The target was a MaoC-like domain-containing protein from Bacilli.

Target sequence: MLNGARTKIGKKIDEIAVGERIHLVETIEDKDLLIYLGLTNDNNPLYIQHEYAKDTFFKKPIVPTIMLNGIVTSAISKHLPGPGSHIREQNIIYLEPVYHYETIEFLLEVQHIDYENNIVSIQVDAMNKSHQQVLHGILKVLPPI

Starting minibinder sequence: SRERIEKENYIYGIILIKALQGVKTEGWFDELDKKSNEELKAIYDEALRQAPPDVQAQVRDVMRKVALEPN

Predicted structure:
């Protein structure tokens, strides 16, 4: 591509403000879950086998927590700061389980900007439709240059 | 049980075949669960045979990895 400007690069550090936020709504469907399990060679029965899950605390198969993480990291890559971002560190706690086809609401908010090291700290919180917290965390992101 | 595990494997195989082709499959587990293993195997085999070769290859790869062996 001769004029290489076709892809919108995300926000550079001086274009980002503390308190800036994005809001997402995502539903985890069986197709994406099955593809993920195949990609990672993960056959944990907790994720797909109703016969196993029915006897656990969860009662039904649950979504792997790393798939929720993928939604968060995709949001950072697409929206805040956006394309060209690199996640250097993330600290996430997973709380309530997420079931197949459940709709999850994610809020990402810029909490701190370290201009010296070119790092933006983004807080993430996710909630299910019953207003229960499913994850909480902080990600340290290198914005694009 | 072996029979139940086999059933769930067919159900998810069918869902994957159809969802890869753009079909919305929410609720299909419960509907397919009403069928016998013999019926599900027939549905799976036919759906796989009718699918495009790239879908067939992907489904075989995924299901080989995620399907559980009966105890």
């Amino acid at each position: 591509m001769l004029n290489g400007a076709r892809t919108k690069i995300g926000k550079k550090i001086d274009e980002i403000a503390v308190g800036e936020r994005i809001h997402l709504v995502e539903t985890i469907e069986d197709k994406d879950l099955l593809i993920y399990l195949g990609l990672t060679n993960d056959n944990n029965p907790l994720y797909i086998q109703h016969e196993y899950a029915k006897d656990t605390f969860f009662k039904k198969p649950i979504v792997p927590t790393i798939m929720l993480n993928g939604i968060v990291t995709s949001a950072i890559s697409k929206h805040l700061p956006g394309p060209g971002s690199h996640i250097r560190e993330q600290n996430i706690i997973y709380l309530e389980p997420v079931y197949h086809y459940e709709t999850i609401e994610f809020l990402l908010e810029v909490q701190h900007i370290d201009y010296e090291n070119n790092i933006v700290s983004i807080q993430v919180d996710a909630m299910n439709k019953s207003h229960q917290q499913v994850l909480h965390g902080i990600l340290k992101v290198l914005p694009p240059i | 049980s072996r029979e139940r595990i086999e059933k769930e494997n067919y159900i998810y195989g069918i869902i994957l075949i159809k969802a890869l082709q753009g079909v919305k499959t929410e609720g299909w587990f419960d509907e397919l669960d009403k069928k016998s293993n013999e019926e599900l195997k027939a549905i799976y085999d036919e759906a796989l045979r009718q699918a495009p070769p790239d879908v067939q290859a992907q489904v075989r790869d995924v299901m080989r990895k995620v399907a559980l062996e009966p105890n």

All structures and binding outcomes described here were predicted by computation, and none was measured.

The first mutant, E26K, left the modelled interface about as good as that of the starting design. Binder position 26 lay in a loop against target Y101, and lysine rested on that ring just as glutamate had. The contact therefore seemed indifferent to the sign of the charge. The starting design remained the incumbent.

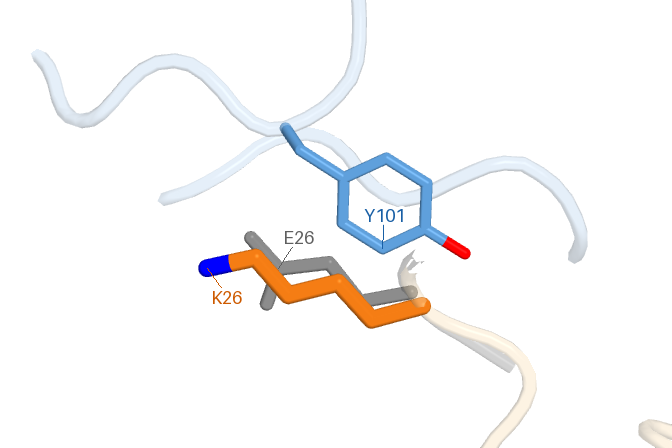
E26K beside target Y101, with the old side chain in gray, the new one in orange and target residues in blue. Each close-up shows one of several predicted models, with close polar atoms joined by dashes; some don't hold up in repeat predictions, and the text doesn't count them.

L16W, in the binder's first helix, was expected to leave affinity essentially unchanged. Leucine had touched target L34, whereas tryptophan spread across target D30, L33, L34 and L37 and hydrogen-bonded to the D30 backbone. Elsewhere, binder E8 and N9 lost their contacts with target Q49, which may have offset the wider footprint. The change was not kept.

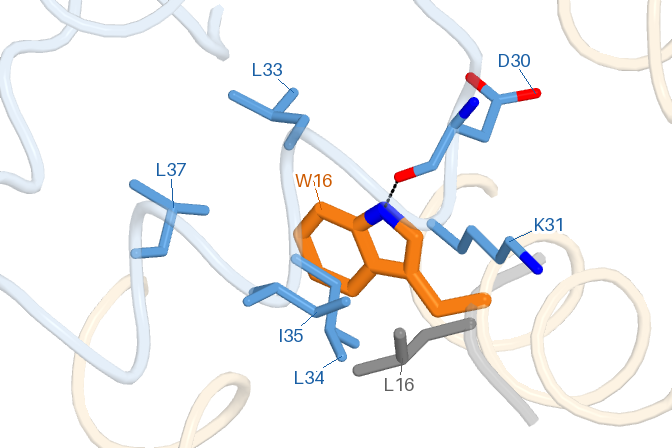
L16W with target D30, K31, L33, L34, I35 and L37.

E8L/E26S/L68I was strongly disfavored by the calculation. In the incumbent, binder E8 hydrogen-bonded to the backbone of target H50 and E51, while the binder's loop residues E26 and L68 lay against target Y101 and against target P45 and Q49, respectively. The mutant could not be placed reliably. A leucine side chain cannot make the hydrogen bonds of E8, a plausible cost, although the three changes were not separated.

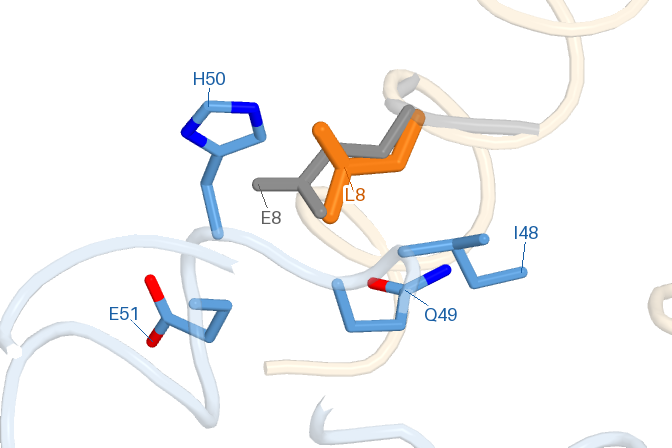
E8L laid onto the incumbent's pose, with target I48, Q49, H50 and E51.

With E26K/V62I/L68Y, the modelled interface improved. In the binder's fourth helix, I62 retained valine's contacts with target L34 and G38 and also reached target I35. Binder Y68 covered target P45 and Q49 as leucine had, and K26 stayed on target Y101. Aromatic rings often sit well against proline, but this mutant alone could not assign the credit. It became the incumbent, carrying all three changes forward.

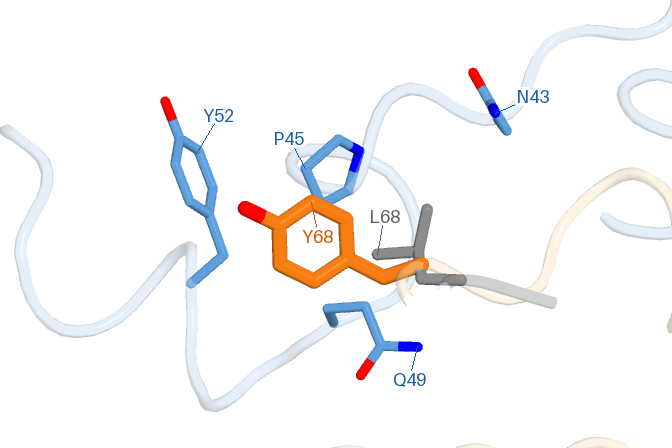
L68Y with target N43, P45, Q49 and Y52.

Y12K was expected to be a much weaker binder. From the first helix, binder Y12 had leaned on target L34 and I48 and hydrogen-bonded to target H50. With lysine, no dependable binding arrangement emerged. A flexible, charged side chain was probably a poor substitute for a ring over these hydrophobic residues.

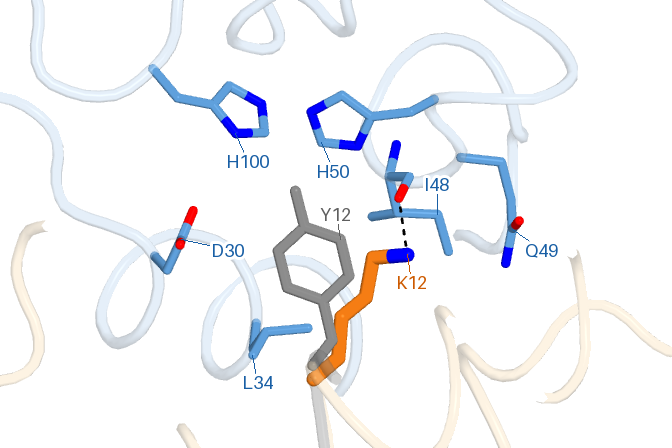
Y12K among target D30, L34, I48, Q49, H50 and H100.

The modelled interface deteriorated sharply with I15L/I62F/K65P. Binder I15 had only grazed target D30, whereas I62 had met target L34, I35 and G38, and K65 had lain along target G38 and N41. The mutant's position on the target was uncertain. Proline could have distorted the fourth helix, and phenylalanine could have crowded the target surface, but neither was tested alone.

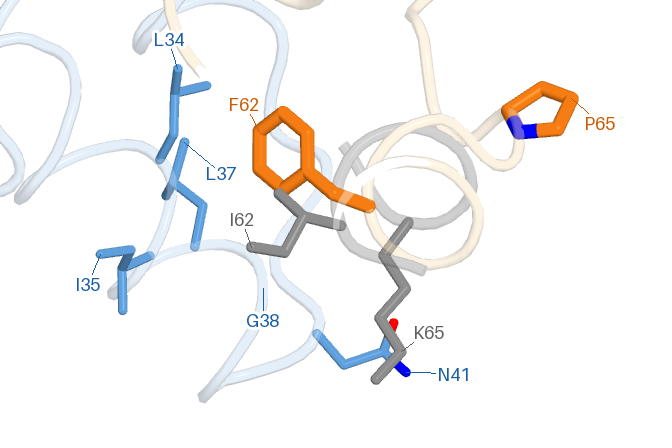
I62F and K65P laid onto the incumbent's pose, with target L34, I35, L37, G38 and N41.

F29S was expected to reduce affinity greatly. Binder F29, in the second helix, had rested against target H50, and the serine mutant gave no trustworthy pose. Loss of the ring may have removed useful packing against the histidine, weakened the binder's own fold, or both.

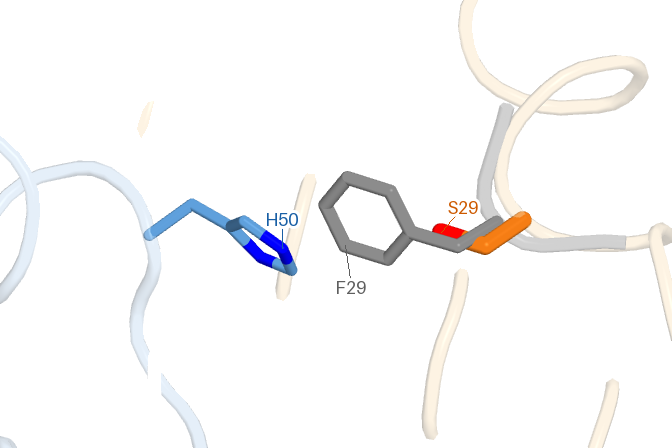
F29S next to target H50.

The calculation disfavored Y12Q. The incumbent's tyrosine contacted target L34, I48 and H50, but the glutamine mutant could not be positioned with confidence. Glutamine can still form hydrogen bonds, so this result and Y12K together suggested that the broad ring surface mattered at binder position 12.

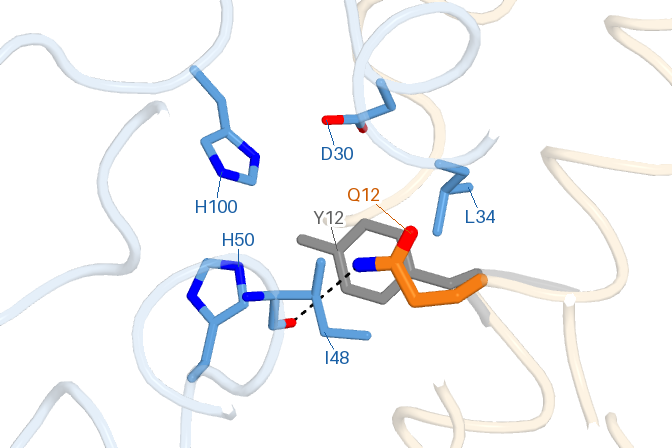
Y12Q with target D30, L34, I48, H50 and H100.

The reversion I62V made no appreciable difference to predicted affinity. Valine gave up target I35 while holding target L34 and G38, so the extra reach appeared dispensable. Because E26K had also been neutral alone, L68Y became the likeliest source of the earlier gain, though only by inference. The incumbent kept I62.

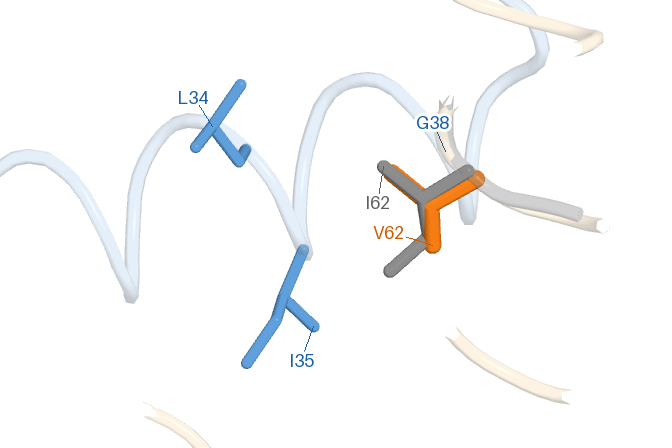
I62V facing target L34, I35 and G38.

R4Q was expected to enhance affinity. Near the start of the binder's first helix, both arginine and glutamine lay against target E51, and arginine had formed no salt bridge with it. The contacts were unchanged and did not explain the gain. This mutant became the incumbent.

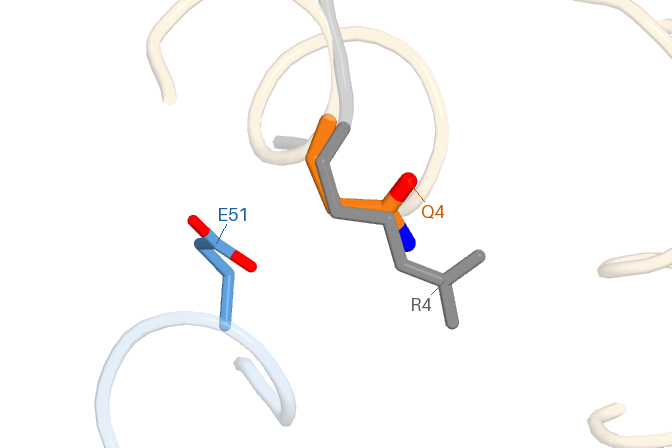
R4Q beside target E51.

V66I was favored by the calculation. Like valine, isoleucine in the binder's fourth helix sat against target L37 and I48, and its additional carbon may have filled that hydrophobic patch more fully. The first helix also gained contacts, with binder I5 meeting target Q49, I15 meeting target D30 and L20 moving from target K31 to I35. The gain came despite loss of the hydrogen bond between binder Y12 and target H50. V66I was carried forward.

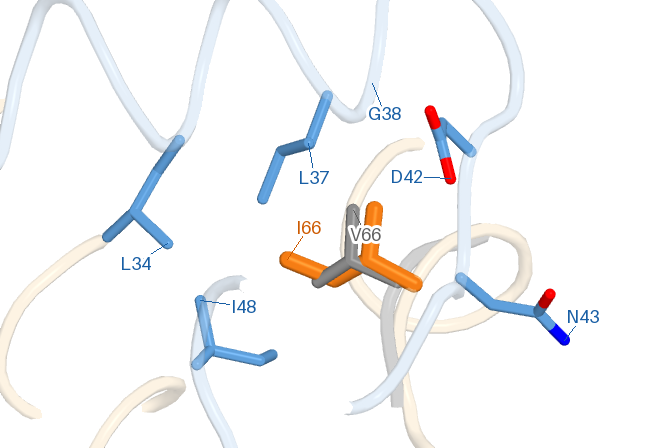
V66I with target L34, L37, G38, D42, N43 and I48.

Q4S/E8S/I15Y caused a large deterioration in the modelled interface. Binder S4 added a hydrogen bond to target E51, and Y15 stayed against target D30. Binder S8, however, touched only target Q49, losing glutamate's packing and backbone hydrogen bonds with target H50 and E51. Serine's short reach at position 8 was a likely cause, although the other changes could have contributed.

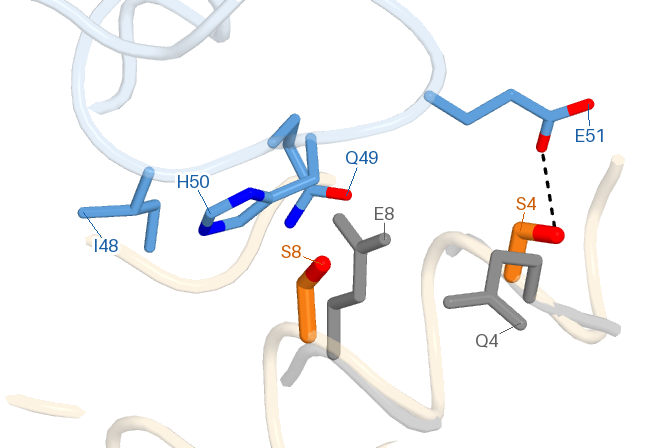
E8S and Q4S with target I48, Q49, H50 and E51.

A far weaker binder was expected from K24Y/I62S/K65Q. In the incumbent, loop residue K24 formed a salt bridge with target E29, I62 covered target G38, and K65 touched target N41. The mutant had no reliable placement. It removed both the charge needed for the salt bridge and a nonpolar side chain over the glycine, and the effects of the three changes could not be disentangled.

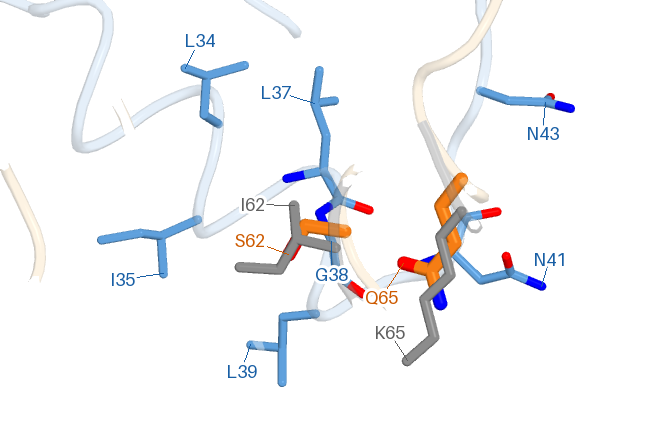
K65Q and I62S with target L34, I35, L37, G38, L39, N41 and N43.

I66L was heavily disfavored by the calculation. Leucine still contacted target L37 and I48, and binder K65 regained contact with target G38, but binder I5 lost target Q49 and I15 lost target D30. Both lost contacts had arrived with V66I. Since leucine and isoleucine are the same size, shape was the probable cause: branching at the beta carbon, shared by valine and isoleucine, may have seated the binder better.

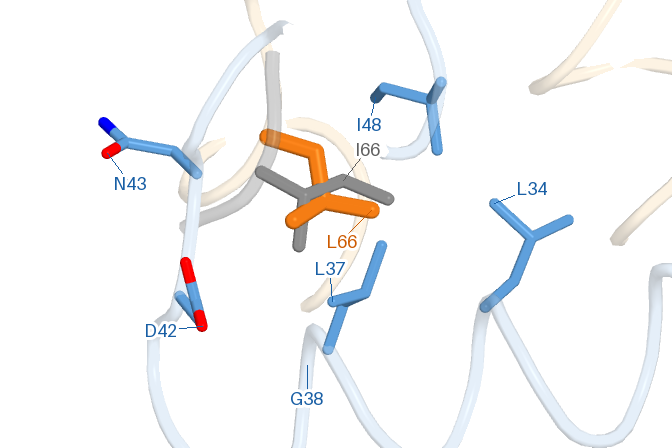
I66L among target L34, L37, G38, D42, N43 and I48.

K26L/F29I/K65R was expected to reduce affinity substantially. Binder K26, F29 and K65 had contacted target Y101, H50 and N41, respectively, and the mutant complex was too uncertain to show what replaced those contacts. The result agreed with F29S in suggesting a need for the ring at position 29, without isolating it.

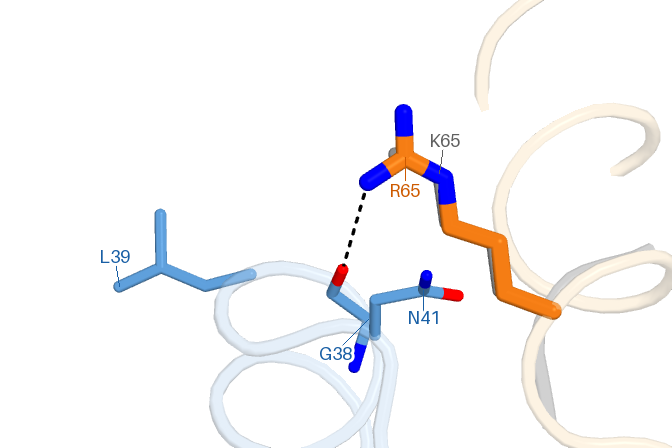
K65R near target G38, L39 and N41.

With I5E/A19L/K65V, the modelled interface deteriorated severely. Binder I5 had lain against target Q49 and E51, A19 against target K31, and K65 against target N41. No convincing pose was found for the mutant. Glutamate at position 5 might have repelled target E51, but the other changes remained possible causes. K65 had been altered only alongside other residues, so its own importance was unresolved.

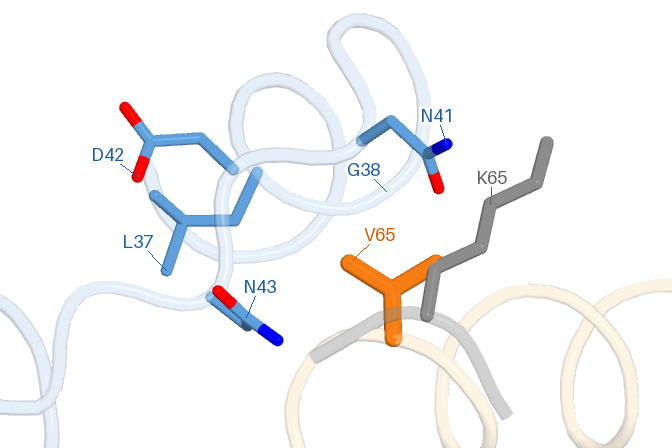
K65V with target L37, G38, N41, D42 and N43.

The calculation neither favored nor disfavored A19V. Valine in the binder's first helix touched target K31 as alanine had, with no new partners. The site apparently had room for a slightly larger side chain without rewarding it, and the incumbent retained alanine.

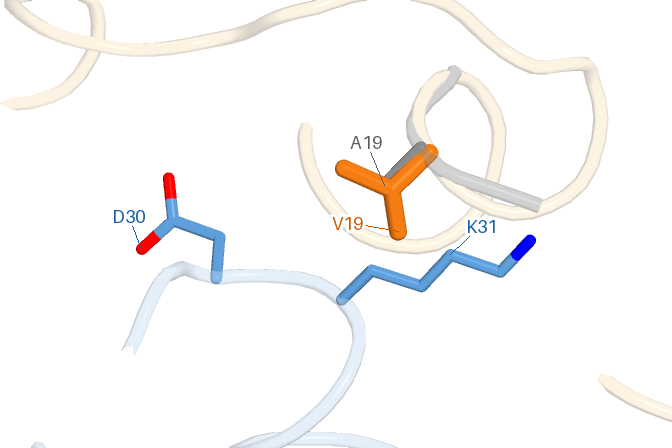
A19V beside target D30 and K31.

E8D was expected to be a weaker binder. Aspartate preserved the hydrogen bonds to the backbone of target H50 and E51 and avoided the close approach of like charges, but it no longer packed against E51. Farther away, binder I15 and T25 lost contact with target D30, and the K26 backbone lost its hydrogen bond to target Y101. The shorter side chain may have shifted the binder, at a cost that new contacts from binder Y12 to target H50 and H100 did not repay. The incumbent was retained.

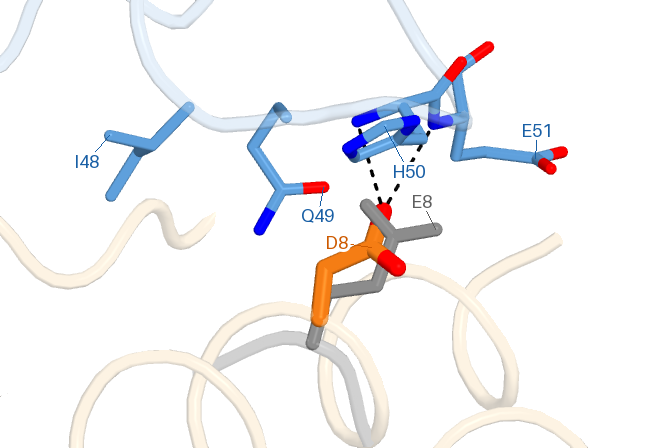
E8D with target I48, Q49, H50 and E51.

The best design overall was R4Q/E26K/V62I/V66I/L68Y. It was expected to be a much stronger binder than the starting design, and its interface was predicted with confidence.

Final sequence: SREQIEKENYIYGIILIKALQGVKTKGWFDELDKKSNEELKAIYDEALRQAPPDVQAQVRDIMRKIAYEPN

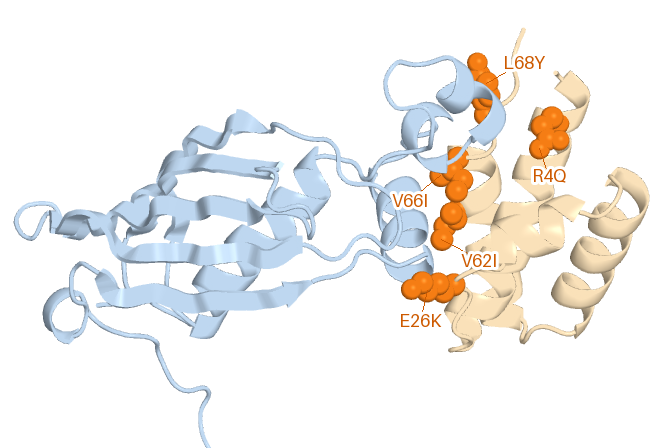
The final complex, with the target in pale blue, the binder in pale orange and side chains that differ from the start as orange spheres.

Taken together, the predictions favored a binder that covered the hydrophobic target residues L34, L37 and I48 with side chains of suitable shape. Isoleucine at binder position 66 did better than valine and far better than leucine, and tyrosine at position 12 outperformed lysine and glutamine. Around target H50 and E51, the calculation preferred glutamate at binder position 8 for backbone hydrogen bonding, phenylalanine at 29, and glutamine over arginine at 4. Tyrosine at binder position 68, against target P45 and Q49, probably helped, although the evidence was indirect.

The predictions tolerated valine or isoleucine at binder position 62, glutamate or lysine at 26, and added bulk from L16W or A19V, so a larger footprint alone did not ensure a gain. They argued against shortening binder E8, removing the rings of Y12 or F29, and moving the branch point of I66. Proline in the fourth helix, an acidic residue at binder position 5 and loss of the salt bridge from binder K24 to target E29 also looked best avoided, though each was seen only in combination with other changes.